Q: The target is a BLUF domain-containing protein from Leeuwenhoekiella.

Target sequence: MFYYLIYLSDSSNSTTPNAIQDILDNVADWNKELDISGFLVYRDGNFLQLLEGNKNEVLALFSKIKNDKRHKNVTQILEDESENRIFSDYESGFLVPKNKLVLDKLNNYLLNLKLLENQKINSTISILENILAKMH

Starting minibinder: LFKEGSTLELLSSQKAKDEDGNTVYAYVFLETKGDEETLYIFRIPFDKKGNYLDMEIRIFDLN

Folding the sequences together gives this model.
Amino acid sequence: MFYYLIYLSDSSNSTTPNAIQDILDNVADWNKELDISGFLVYRDGNFLQLLEGNKNEVLALFSKIKNDKRHKNVTQILEDESENRIFSDYESGFLVPKNKLVLDKLNNYLLNLKLLENQKINSTISILENILAKMH
Amino acid sequence: LFKEGSTLELLSSQKAKDEDGNTVYAYVFLETKGDEETLYIFRIPFDKKGNYLDMEIRIFDLN
Repeated sequence: MFYYLIYLSDSSNSTTPNAIQDILDNVADWNKELDISGFLVYRDGNFLQLLEGNKNEVLALFSKIKNDKRHKNVTQILEDESENRIFSDYESGFLVPKNKLVLDKLNNYLLNLKLLENQKINSTISILENILAKMH
Repeated sequence: LFKEGSTLELLSSQKAKDEDGNTVYAYVFLETKGDEETLYIFRIPFDKKGNYLDMEIRIFDLN
């Protein structure tokens, strides 16, 4: 069983562009060491992140994320369990879209997951797609 | 606010402190009516004395 969690947050008023870039540059390596897959997107002062992996590891990481002062208003959107890892390593298990091309790859990946007729996950994918679309 | 005849599912509830020490309750709902789905995020802040402050609502149309 794999556990996944989705949250939305706002960057803190004091968080500089360099601090944002540092987060984006390093998060994939940090999460890979914990065997946590998913993605982190930052647009216009908002973070959207999906964390997937062992439940205890994901919850421990999320506790640290909630206490990180580089963002605020951390709001869990949903959590669930899956028999299979949904966000398996497309390019190493954790995707950080830093430009439109990589963001388009994430969007195409989500679309392909819906086309595989995974009924349990379709609502989750729709939520992610629409939040991502509103983050322009 | 909510559509007539819709169903609501509570996806998440949480309690946290903001930067000013306010207690903030956050609730996430999925509203379904037929094929229409809408996500609501409510953030309800209370000051240190327990007084209600202004609520914030974020709405995502999922269609």

A: Every structure and outcome here is computed, not measured, and comes from comparing the interfaces a model predicts.

Q: What does Val28→His do in the binder's second strand?

A: It makes binding far less likely, by the model. Val28 rests against target Ile77, and with histidine the binder has no reliable placement. A larger, more polar ring probably suits this hydrophobic contact poorly.

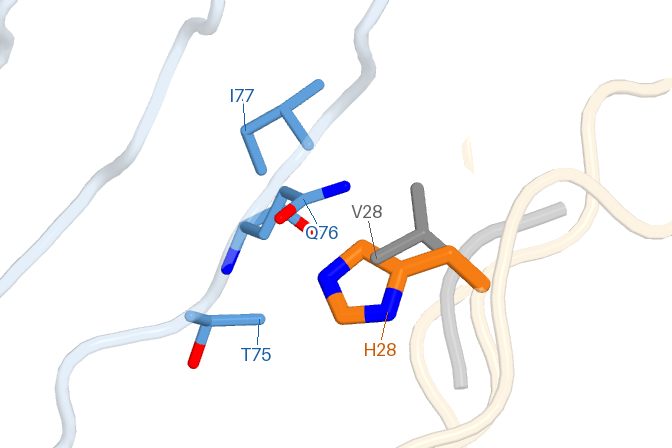
Val28→His overlaid on the parent pose near target Thr75, Gln76 and Ile77, with the old side chain gray, the new one orange and target residues blue. These views use one predicted model apiece and draw its polar contacts as dashes; some don't hold up in repeat predictions, and the text doesn't count them.

Q: And Asp61→His, in a binder loop?

A: Predicted binding is about as likely as before. Either side chain only grazes target Asn130 and Lys134, which may be why losing the charge matters little. The parent sequence keeps Asp61.

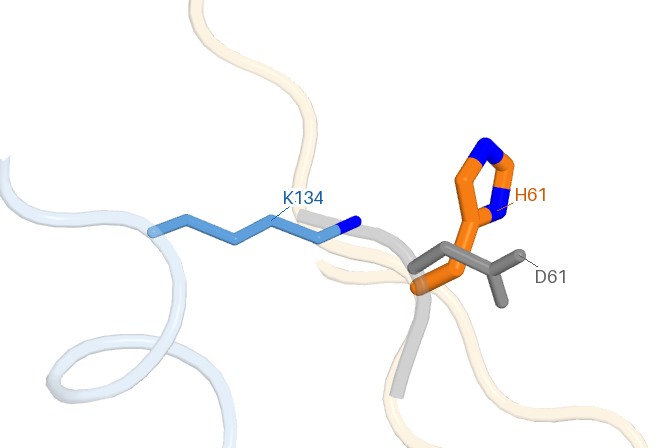
Asp61→His beside target Lys134.

Q: What about Thr7→Ile + Ala16→Ser + Lys33→Tyr, across the first two strands?

A: This candidate is more likely to bind, by the model, and becomes the parent sequence. None of these positions touches the target consistently, before or after, so the contacts don't explain the gain, and no single swap can take the credit.

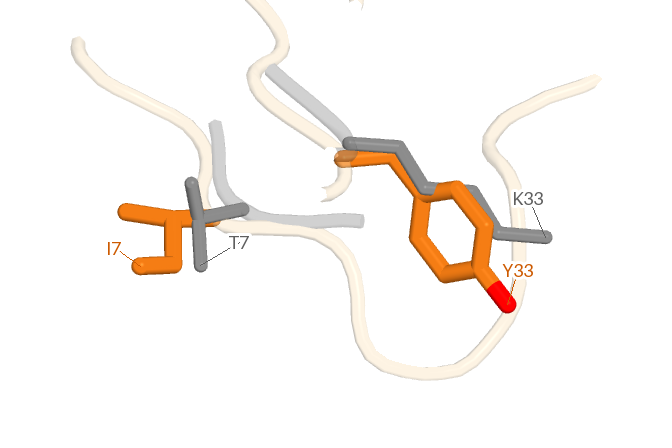
Thr7→Ile and Lys33→Tyr, with no target residue near enough to draw.

Q: How does Arg43→Leu fare in the binder's third strand?

A: The model finds it far less likely to bind. Arginine hydrogen-bonds to target Asn73 and Thr75, whereas the leucine candidate has no dependable pose. This polar patch seems to need reach and hydrogen-bond donors that leucine's side chain lacks.

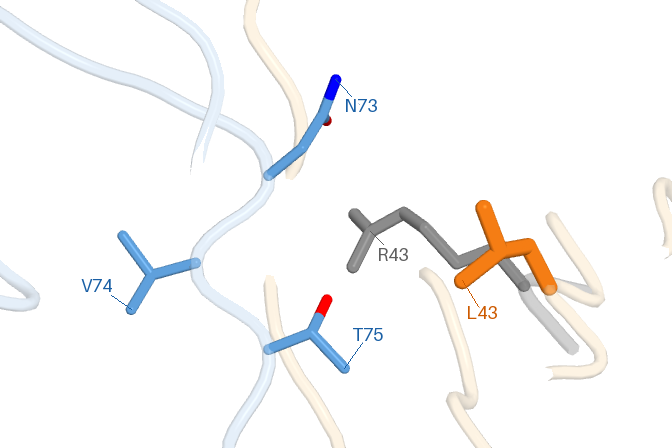
Arg43→Leu overlaid on the parent pose, with target Asn73, Val74 and Thr75.

Q: What happens with Ala26→Glu in the second strand?

A: Binding becomes less likely in the prediction. Alanine just brushes target Thr75, and glutamate leaves the docking uncertain. There may be little room for a longer, charged side chain here.

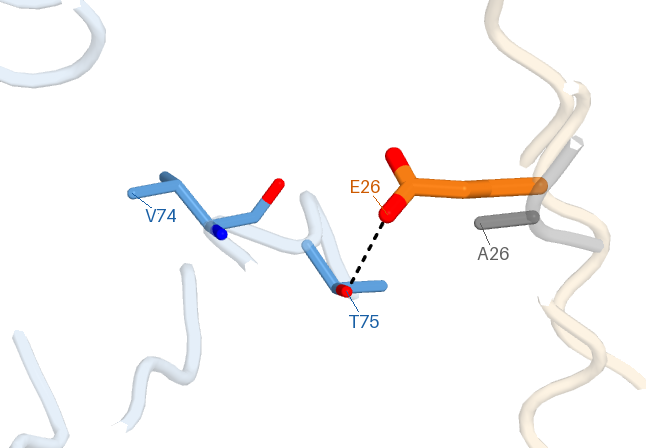
Ala26→Glu near target Val74 and Thr75.

Q: And Arg58→Lys in the fourth strand?

A: That candidate is less likely to bind, by the model, although both residues form a salt bridge with target Asp10. Elsewhere some packing is gained, while binder Leu62 loses its contact with target Ile127. Charge alone appears insufficient, and arginine's broad, flat tip may fit better.

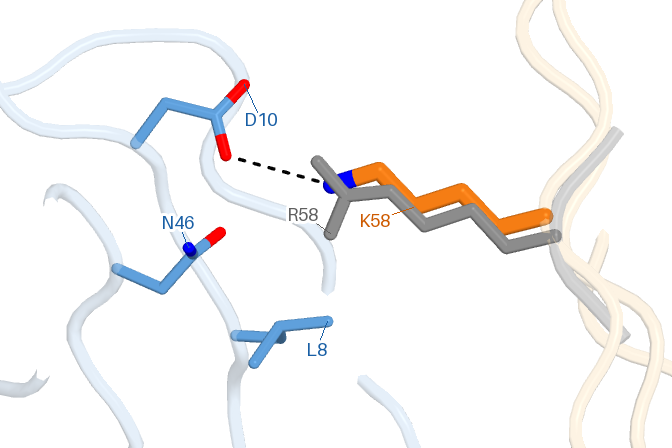
Arg58→Lys with target Leu8, Asp10 and Asn46.

Q: What does Gln14→Arg do in the first strand?

A: It leaves the binder far less likely to bind, the model says. Glutamine hydrogen-bonds to the target backbone at Val74 and Gln76 and lies against Thr75. With arginine no convincing pose emerges, perhaps because a longer, charged group cannot replace an amide that both donates and accepts hydrogen bonds.

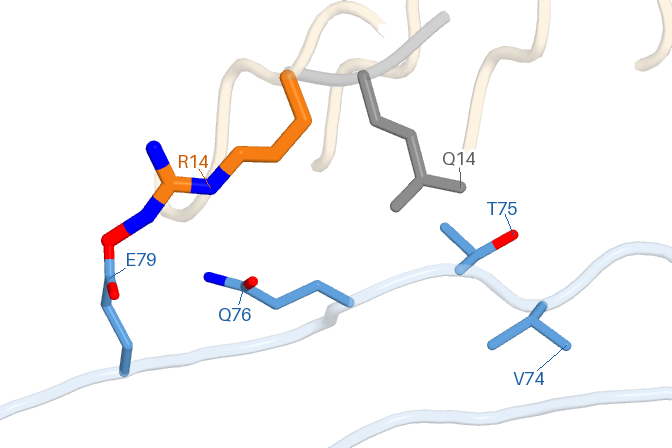
Gln14→Arg with target Val74, Thr75, Gln76 and Glu79.

Q: How about Ser12→Thr on the same strand?

A: By the model, binding is less likely. Threonine keeps the hydrogen bond to the backbone of target Gln76 and adds packing against Gln76 and Leu78, but binder Arg43 loses its hydrogen bond to target Asn73. The extra methyl may nudge the sheet out of its preferred alignment.

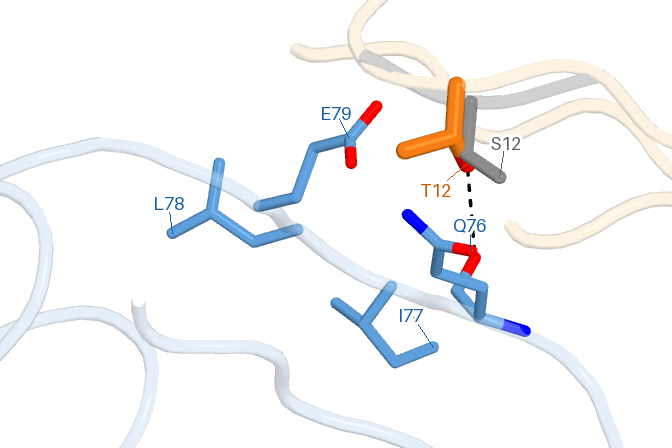
Ser12→Thr beside target Gln76, Ile77, Leu78 and Glu79.

Q: What comes of Ser12→Thr + Ile41→Val + Leu62→Ile?

A: Together they make predicted binding less likely. In the parent sequence, Ser12 bonds to the target backbone, third-strand Ile41 meets target Ile77, and loop residue Leu62 lies against target Ile127 and Asn130. The candidate cannot be placed with confidence. Thr12 is already unfavorable alone, so the effects of the other swaps remain unclear.

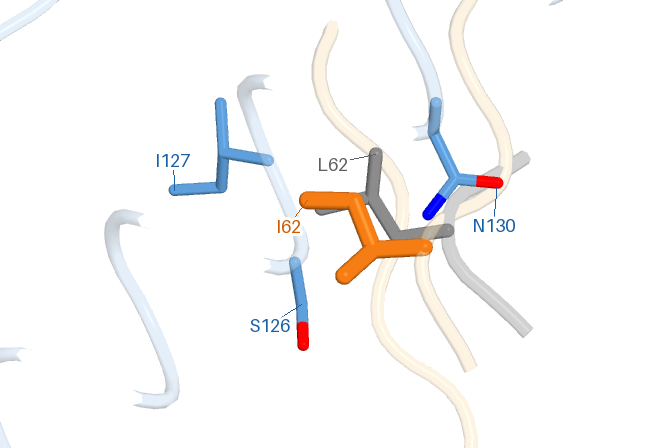
Leu62→Ile near target Ser126, Ile127 and Asn130.

Q: And Leu11→Val + Ile41→Trp + Leu62→Val?

A: This combination is far less likely to bind, by the model. First-strand Leu11 only skims target Ile77, Leu78 and Ile127, while Ile41 and Leu62 supply firmer packing. No trustworthy pose remains after the swaps. Tryptophan could crowd the interface and the valines could fall short, but their effects cannot be separated.

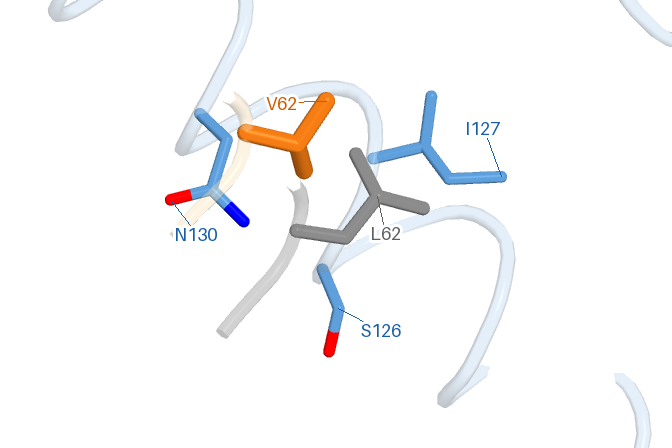
Leu62→Val near target Ser126, Ile127 and Asn130.

Q: What about Leu62→Lys?

A: The model makes this candidate far more likely to bind, and it becomes the parent sequence. Leucine's packing against target Ile127 and Asn130, and its backbone hydrogen bond to Asn130, give way to a salt bridge with target Asp44 and contact with His136.

The binder also repositions. Its Leu11 settles against target Ile127, its Ser12 switches from the backbone of target Gln76 to that of Ile77, and its Gln14 trades bonds to the target backbone for one to the Gln76 side chain. The gain may owe much to this wider rearrangement.

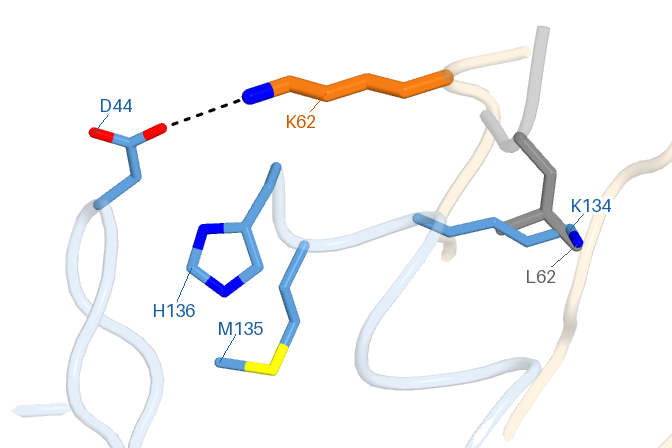
Leu62→Lys with target Asp44, Lys134, Met135 and His136, the earlier binder overlaid on the new pose.

Q: How does Phe60→Pro fare in the fourth strand?

A: Binding is far less likely, according to the model. The phenyl ring nestles against target Asn46, Lys134 and Met135, and proline leaves the pose unresolved. It removes both the aromatic surface and a backbone hydrogen-bond donor, so packing and strand shape may both suffer.

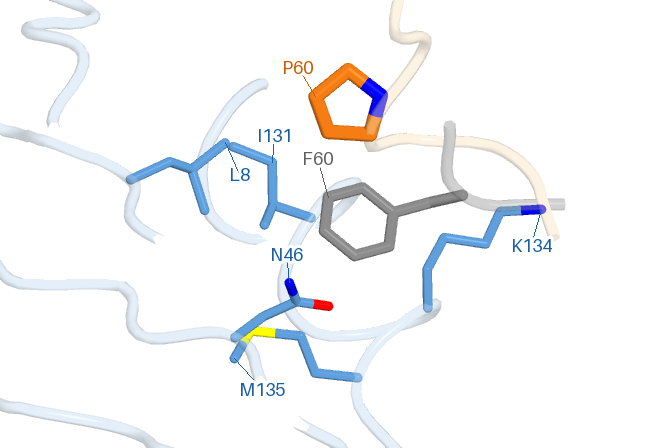
Phe60→Pro among target Leu8, Asn46, Ile131, Lys134 and Met135.

Q: And Leu30→Gln in the second strand?

A: It is predicted to be less likely to bind. Leucine lightly touches target Asn130 and Lys134, whereas glutamine hydrogen-bonds to target Ser126. Meanwhile binder Glu19 changes partners, Glu37 loses its salt bridge to target Lys134, and binder Ile41 leaves target Leu8. Those losses plausibly outweigh the new bonds.

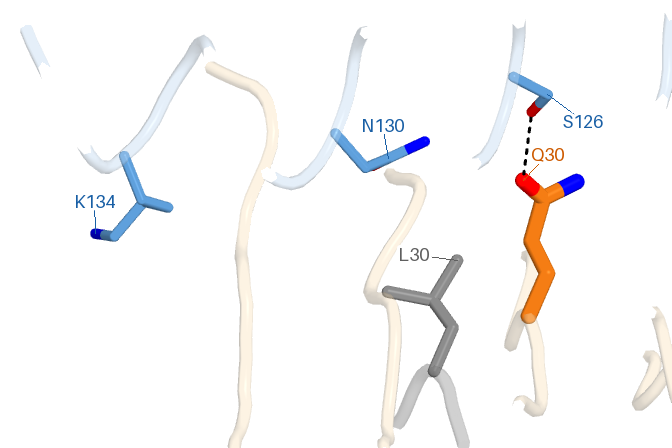
Leu30→Gln with target Ser126, Asn130 and Lys134.

Q: What does reversing the charge with Lys62→Glu do?

A: The modelled likelihood of binding hardly moves, and Lys62 stays. Glutamate gives up target Asp44 and His136 to lean on Lys134, while binder Arg58 gains a hydrogen bond to target Thr75. The Asp44 salt bridge therefore looks dispensable, and a long polar side chain may matter more than the sign of its charge.

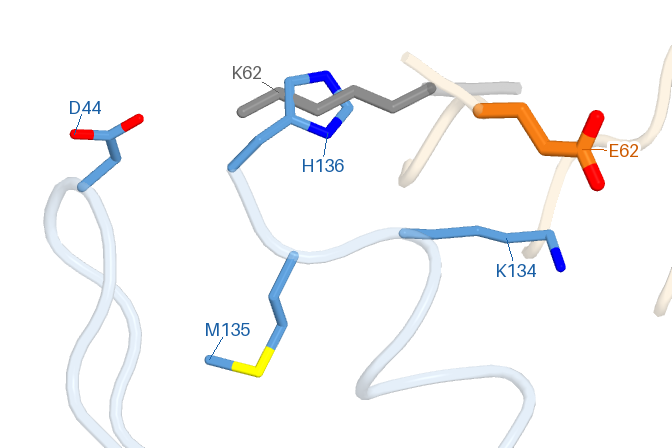
Lys62→Glu with target Asp44, Lys134, Met135 and His136.

Q: What happens with Glu36→Lys + Pro45→Ala + Lys62→Leu?

A: By the model, that candidate is far less likely to bind. Third-strand positions 36 and 45 make no lasting target contact in either form. Leu62 returns to target Ile127 and Asn130, the binder shifts, and its Ser12 and Gln14 again bond to the backbone of target Gln76. This reversal points to position 62, though the other swaps may contribute.

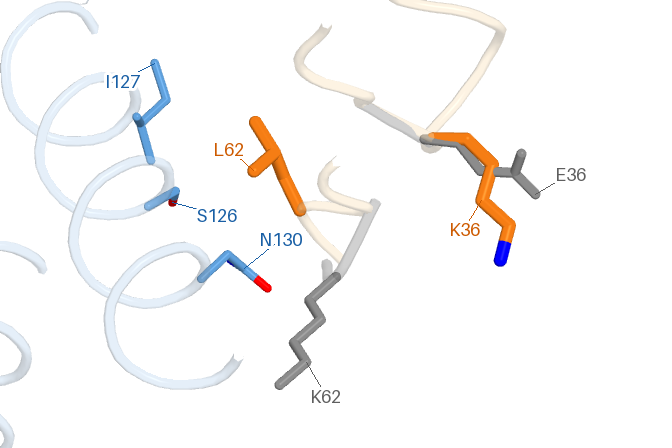
Lys62→Leu and Glu36→Lys with target Ser126, Ile127 and Asn130, the earlier binder overlaid on the new pose.

Q: How about Glu19→Asn + Leu39→Ile + Glu56→Asp?

A: It is about equally likely to bind in the model, so the parent sequence stands. In a loop, Asn19 keeps contact with target Lys66 and adds hydrogen bonds to Asn67 and the Ser63 backbone. Third-strand Ile39 loses target Ile131, which binder Phe60 picks up, and the shorter Asp56 scarcely reaches target Asn73. Gains and losses may cancel.

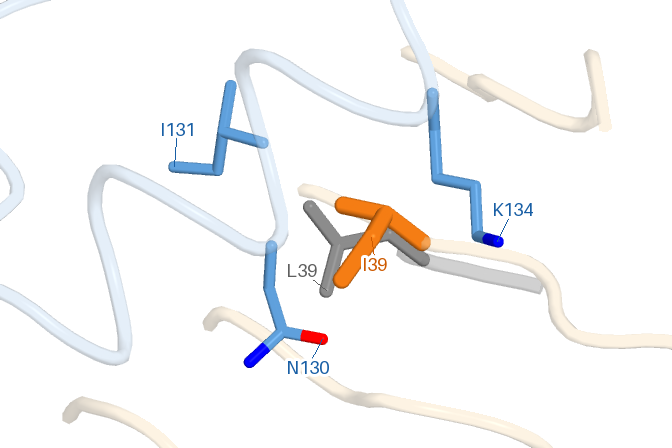
Leu39→Ile with target Asn130, Ile131 and Lys134.

Q: And Glu56→Phe in the fourth strand?

A: Binding is more likely, by the model, and the swap is kept. Phenylalanine preserves the contact with target Asn73 and also lies against target Asp10. It probably helps by adding surface, by removing a negative charge near that aspartate, or both.

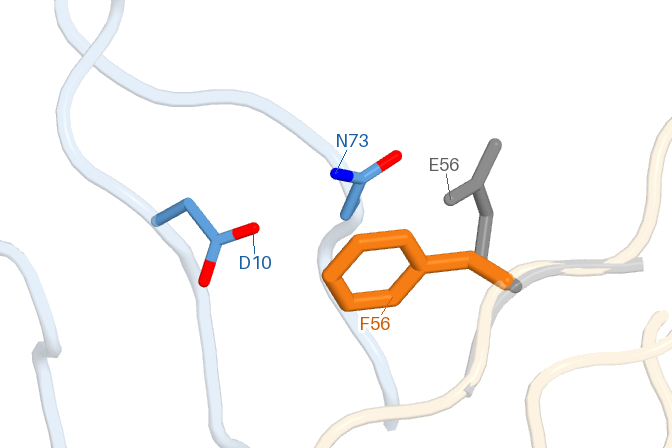
Glu56→Phe with target Asp10 and Asn73.

Q: Which sequence comes out best overall?

A: The one carrying Thr7→Ile + Ala16→Ser + Lys33→Tyr + Glu56→Phe + Leu62→Lys. Its interface is confidently predicted, and by the model it is far more likely to bind than the starting minibinder.

Final sequence: LFKEGSILELLSSQKSKDEDGNTVYAYVFLETYGDEETLYIFRIPFDKKGNYLDMFIRIFDKN

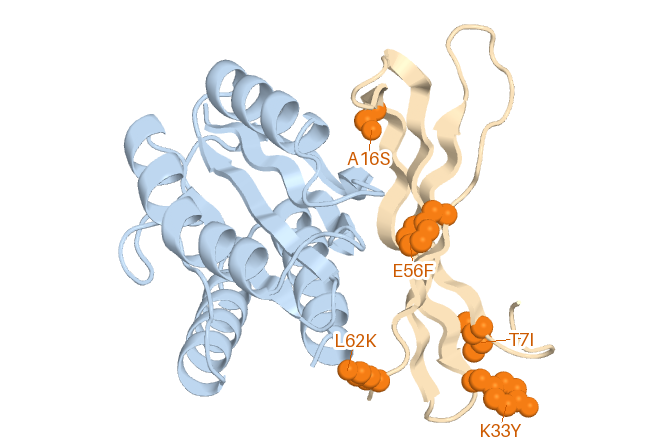
The whole final complex, with the target pale blue, the binder pale orange and side chains that differ from the start as orange spheres.

Q: What does this target want from a binder?

A: The predictions favor a sheet that combines hydrophobic packing with well-placed polar groups. Binder Val28 covers target Ile77, while binder Leu39, Ile41 and aromatic Phe60 cover target Leu8 and the helix from Asn130 to Met135. A small Ser12, an amide at Gln14 and a long Arg43 on the binder hydrogen-bond along target Val74 to Ile77.

Around target Asp10, the model prefers arginine at binder position 58 and phenylalanine at 56, and binder Glu37 pairs with target Lys134. At binder position 62 it favors a long, charged side chain of either sign over leucine.

The predictions argue against histidine at binder position 28, glutamate at 26, glutamine at 30, arginine at 14, leucine at 43 and proline at 60. They also disfavor the seemingly mild Ser12→Thr and Arg58→Lys, even though each keeps its main polar contact.